# Fitting a two-helix minibinder to a HepT-like protein

The helical face of this HepT-like domain-containing protein, from unclassified Betaproteobacteria, poses a mixed chemical problem. Small and aliphatic residues lie among arginines, glutamates and glutamines, so a binder must cover nonpolar surface while compensating the polar groups it takes out of water.

The target sequence: MPASFEDQLAVVEELLREVQRMEAGEKRASGARALDGYERELRLAGLAQRIAQAYTIIEGVLAYVARRIDRAPLTGEDWRKKLITKCSQALDTPKRSAVISAALAEDLLELCEFRHVVRNIYPTRLEESRVRENLRRLIRAARDFNAQSREFAAGLGKAKRGRRRLRGQTASTAP

The starting binder, 67 residues long: SKELDKQLAKYLKDSGKALKAFNKAYEALLADAKSPKNKKDFLKALAALSKQFDIYDVLQKPFLAED

All structures and effects of sequence changes here are inferred from computation, not measured. Each mutant is made from, and compared with, the best design so far, the incumbent. Target residues are identified as such; all others are the binder's.

## 1. Isoleucine in place of Leu8

Leu8, in helix 1, rests against the target's Ala63, Tyr64 and Arg67. Predicted affinity declines steeply from the incumbent. Isoleucine keeps only the arginine contact, probably because branching nearer the backbone puts its bulk in the wrong place.

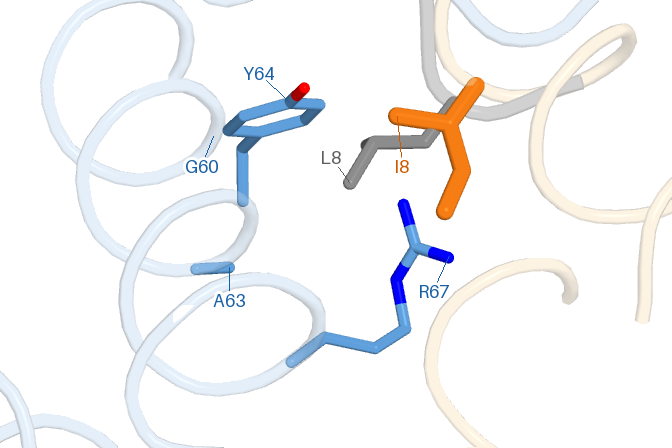
Isoleucine (new, orange) replaces Leu8 (old, gray), with target Ala63, Tyr64 and Arg67 in blue. Only one of the repeated predictions is pictured each time, with dashes for its possible hydrogen bonds; the discussion ignores those that don't recur across predictions.

## 2. Phenylalanine in place of Tyr56

Tyr56, in helix 2, touches target Thr56, Glu59, Gly60 and Trp79, hydrogen-bonding to the glutamate. The replacement is predicted to weaken binding greatly. Both that bond and the tryptophan contact disappear, suggesting that the hydroxyl anchors the ring.

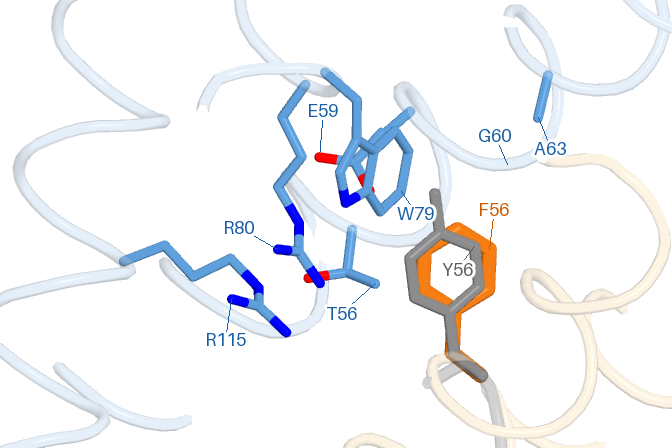
Phenylalanine replaces Tyr56 near target Thr56, Glu59, Gly60 and Trp79.

## 3. Threonine in place of Ser50

Ser50, in helix 2, only grazes target Gln49 and Arg119. Modelling suggests essentially unchanged binding, so serine stays. Threonine hydrogen-bonds to the glutamine, perhaps merely trading away a bond to water.

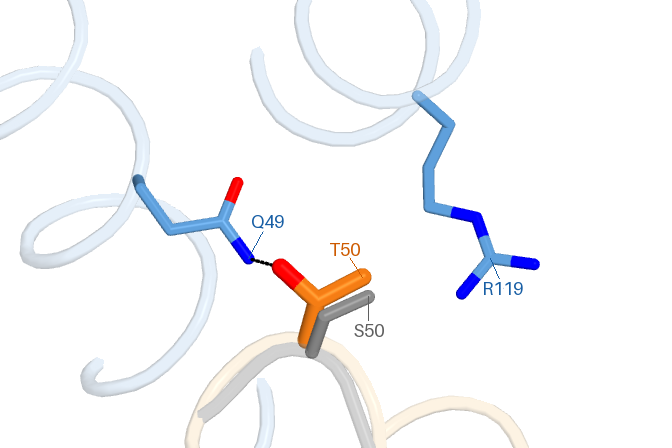
Threonine replaces Ser50 beside target Gln49 and Arg119.

## 4. Tryptophan in place of Leu49

Leu49, in helix 2, nestles among target Gln49, Arg50 and Gln53. Computed affinity falls far below the incumbent's. Tryptophan retains only the last of these contacts; the indole is probably too large for leucine's seat.

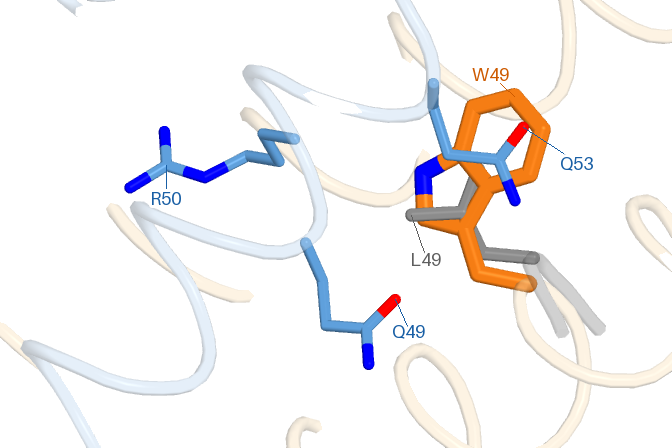
Tryptophan replaces Leu49 near target Gln49, Arg50 and Gln53.

## 5. Methionine in place of Leu12

Leu12, in helix 1, covers the target's nonpolar Val11, Ile57, Gly60 and Val61. Methionine is expected to weaken binding. It misses target Val61, and nearby Leu8 loses target Tyr64. A flexible, unbranched chain seems to fill this patch less well.

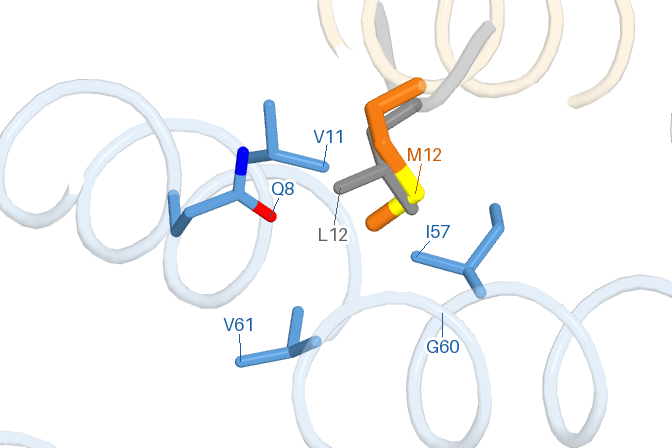
Methionine replaces Leu12 near target Val11, Ile57, Gly60 and Val61.

## 6. Glutamine in place of Tyr11

Tyr11, in helix 1, hydrogen-bonds to target Gln53. The calculation suggests poorer binding. Glutamine finds no lasting partner on the target, presumably because it lacks tyrosine's reach.

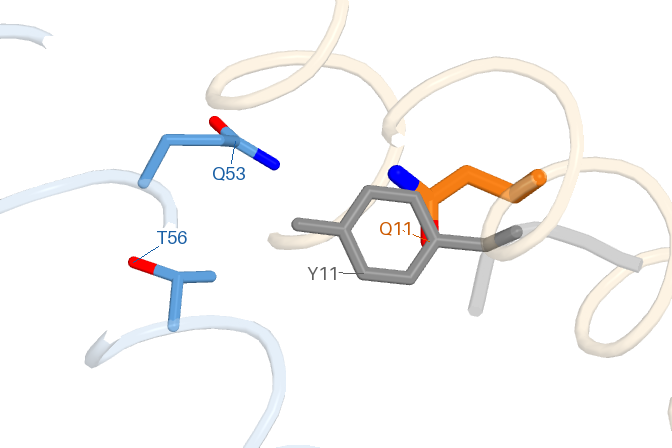
Glutamine replaces Tyr11, shown with target Gln53 and Thr56.

## 7. Tyrosine in place of Asn23

Asn23, in helix 1, hydrogen-bonds to both Glu18 and Arg50 of the target. Predicted affinity drops sharply. Tyrosine lies against target Arg21, Met22 and Arg50 and bonds to the backbone of the first, but loses both original bonds. A compact amide, donating and accepting at once, appears better suited between opposite charges.

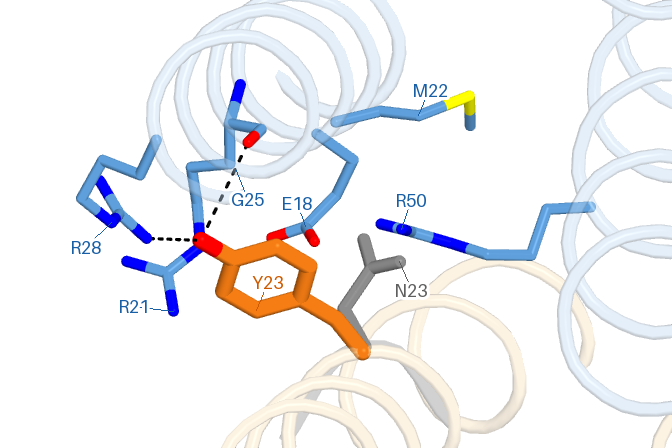
Tyrosine replaces Asn23 among target Glu18, Arg21, Met22 and Arg50.

## 8. Phenylalanine in place of Leu29

Leu29, late in helix 1, touches only Leu42 on the target. Phenylalanine is predicted to strengthen binding, and this mutant becomes the incumbent. The ring adds target Glu39 and Arg43, while Lys34 and Lys39 form salt bridges to that glutamate. Its broad face probably exploits the nonpolar stems of these charged target residues.

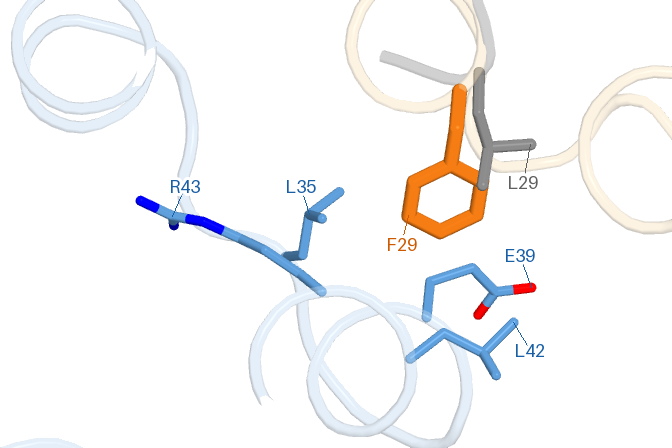
Phenylalanine replaces Leu29 beside target Glu39, Leu42 and Arg43.

## 9. Tryptophan in place of Tyr26

Tyr26, in helix 1, lies against target Arg43, Gly46 and Arg50, hydrogen-bonding to the target's Glu26 and Arg43 backbone. Modelling points to poorer binding. Tryptophan still touches both arginines but makes neither bond, and Phe29 loses its added contacts, possibly through crowding.

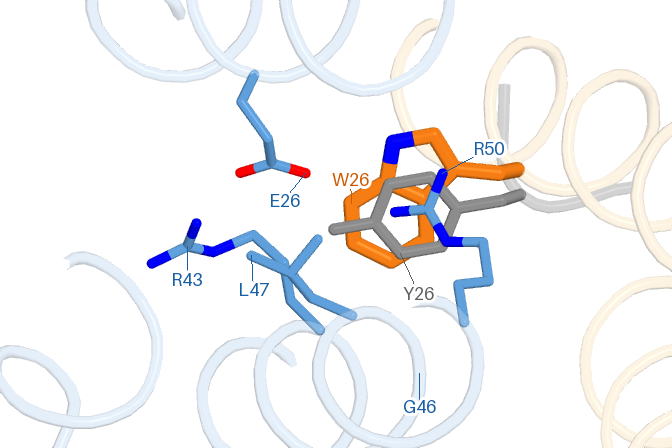
Tryptophan replaces Tyr26 near target Glu26, Arg43, Gly46 and Arg50.

## 10. Leucine in place of Phe22, tyrosine in place of Phe63

Phe22, in helix 1, covers target Gly46 and Arg50; Phe63, in helix 2, meets target Ala66, Arg67 and Ala72 through Leu74. Predicted affinity hardly departs from the incumbent's, and neither replacement is kept. Leu22 loses the glycine, while Tyr63 touches the target's Arg67 and Pro73 and hydrogen-bonds to its Ala72 backbone. The replacements could be neutral or could cancel.

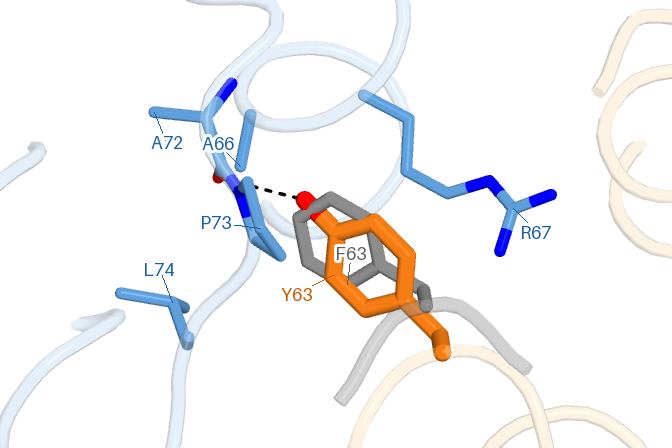
Tyrosine replaces Phe63 near target Arg67, Ala72 and Pro73.

## 11. Glutamine in place of Leu19

Leu19, midway along helix 1, contacts target Glu18, Arg50 and Ala54. The replacement severely weakens computed binding. Glutamine hydrogen-bonds to target Gln53 instead, and Leu8 loses packing farther along the helix. Despite its charged neighbours, this spot apparently needs a hydrocarbon.

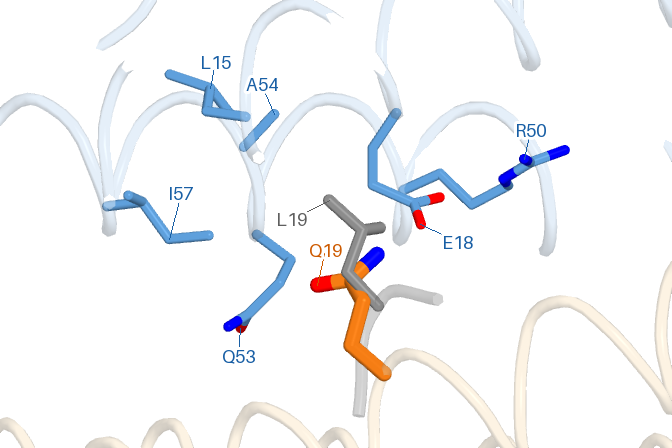
Glutamine replaces Leu19 among target Glu18, Arg50, Gln53 and Ala54.

## 12. Lysine in place of Tyr26

Tyr26 offers its hydroxyl to target Glu26 and its ring to target Arg43, Gly46 and Arg50. The prediction is for much poorer binding. Lysine forms a salt bridge with the glutamate but brings positive charge close to target Arg50. Repulsion and lost ring packing likely outweigh the new pairing.

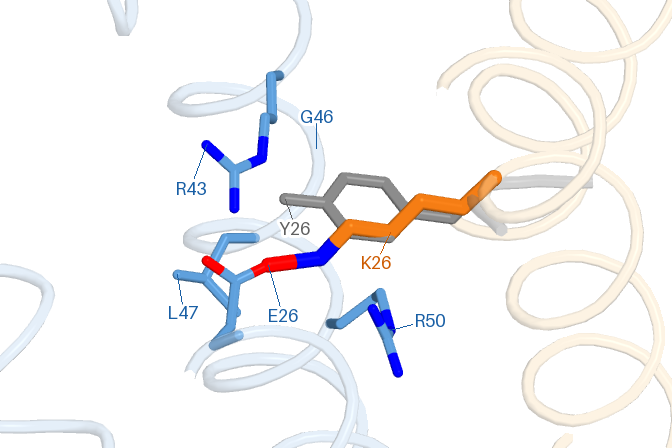
Lysine replaces Tyr26 near target Glu26, Arg43 and Arg50.

## 13. Lysine in place of Leu46

Leu46, in helix 2, leans on target Gln49 alone. Predicted affinity improves, making this the new incumbent. Lysine extends to target Ala45 and adds hydrogen bonds with the glutamine, so greater reach and polar contacts may both help.

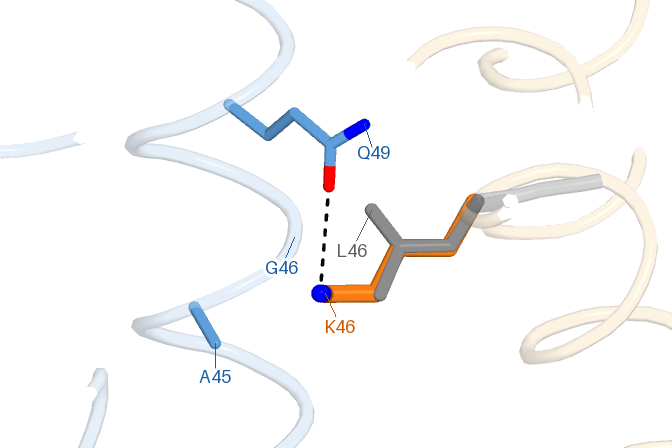
Lysine replaces Leu46 beside target Ala45, Gly46 and Gln49.

## 14. Asparagine in place of Asp67

Asp67, the binder's last residue, touches Thr75 in a target loop. Asparagine leaves predicted binding about as it is and is not kept. It makes no stable target contact, which suggests that this terminal interaction contributes little.

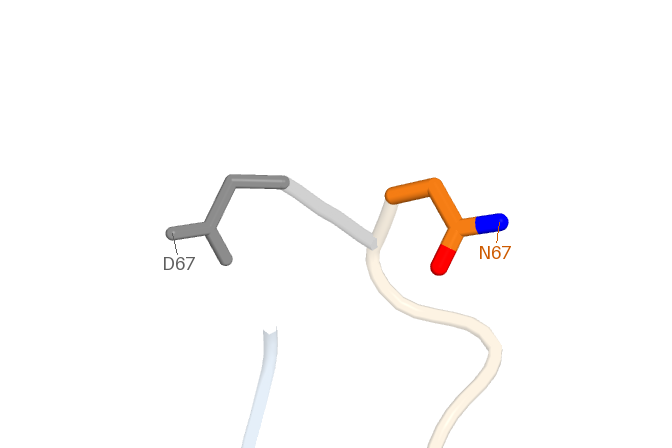
Asparagine replaces Asp67, with the old binder overlaid on the new pose and no target residue near enough to draw.

## 15. Leucine in place of Phe22

Phe22, lying over target Gly46 and Arg50, now changes alone. Modelling suggests poorer binding. Leucine again loses the glycine, whose exposed backbone probably suits a flat ring. Tyr63 may have offset this in mutant 10, although the incumbent has since changed.

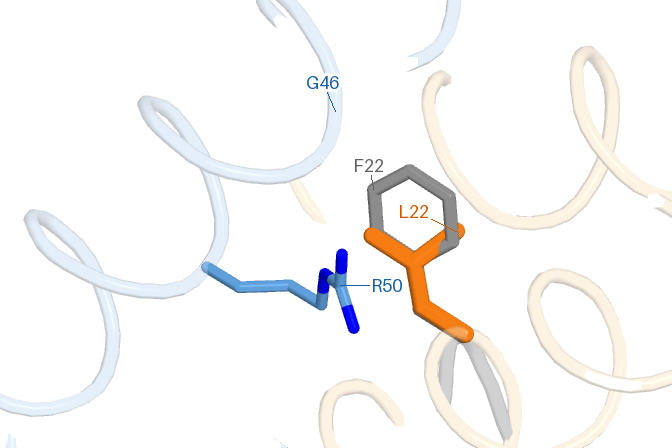
Leucine replaces Phe22 near target Gly46 and Arg50.

## 16. Tyrosine in place of Lys46, lysine in place of Pro62

Lys46 contacts target Ala45 and Gln49, whereas Pro62, late in helix 2, has no regular target partner. Computed affinity rises above the incumbent's, and both replacements are carried forward. Tyr46 adds target Gly46 and keeps the backbone hydrogen bond with the glutamine, though not the other bond. Lys62 stays unengaged, but removing proline may steady the helix. Neither replacement can be credited alone.

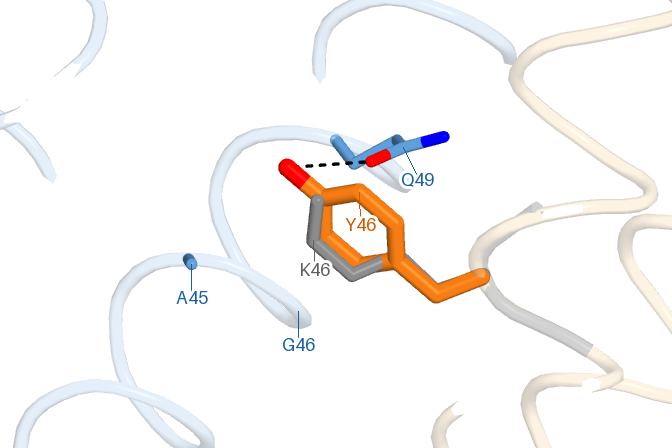
Tyrosine replaces Lys46 beside target Ala45, Gly46 and Gln49.

## 17. Aspartate in place of Glu27

Glu27, in helix 1, forms a salt bridge with target Arg21. Aspartate is expected to leave binding much the same, so glutamate stays. The shorter acid pairs with target Arg28 instead, apparently an even exchange.

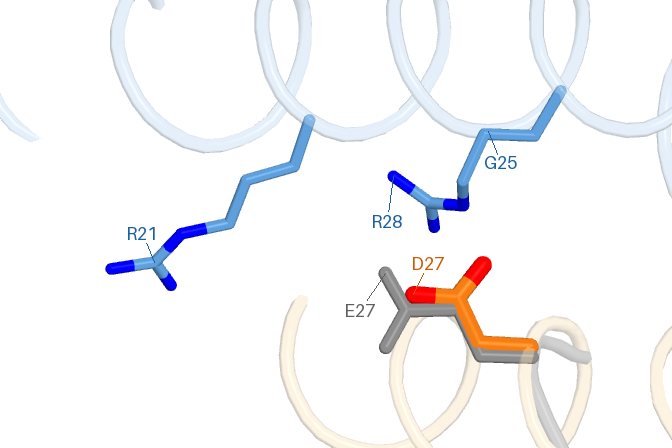
Aspartate replaces Glu27 near target Arg21, Gly25 and Arg28.

## What the target asks of a binder

The best design is mutant 16, which carries Phe29, Tyr46 and Lys62. It is predicted to bind far better than the start, with a confidently modelled interface.

Its sequence: SKELDKQLAKYLKDSGKALKAFNKAYEAFLADAKSPKNKKDFLKAYAALSKQFDIYDVLQKKFLAED

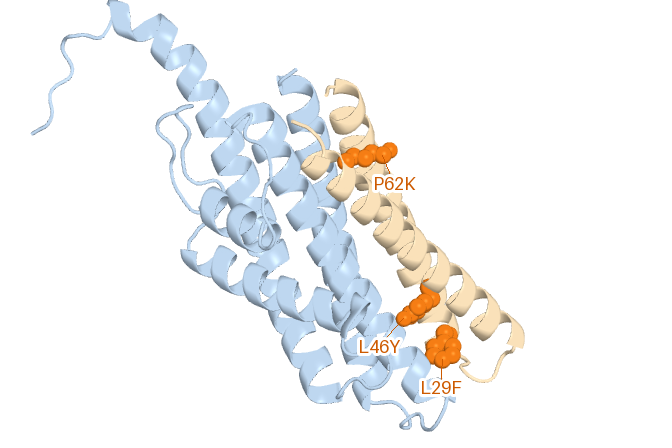
The final complex shows the target in pale blue, the binder in pale orange and side chains that differ from the start as orange spheres.

The predictions favor a closely fitted nonpolar core, with leucines at binder positions 8, 12, 19 and 49 and phenylalanine at 22. Around it they favor polar groups of just the right reach: tyrosines at 11, 26 and 56 for target Gln53, Glu26 and Glu59, respectively, and asparagine at 23 between target Glu18 and Arg50. Asp5, Asp54 and Asp57 pair with target arginines, though no mutant tests them.

The predicted gains come where a side chain initially touches a single target residue: phenylalanine at 29, and at 46 either lysine or tyrosine, the latter tested only with Lys62. Conservative replacements at 27, 50 and 67 matter little. The models disfavor reshaping the core leucines or putting a polar group among them, sacrificing the tyrosine and asparagine hydrogen bonds, and placing positive charge beside target Arg50.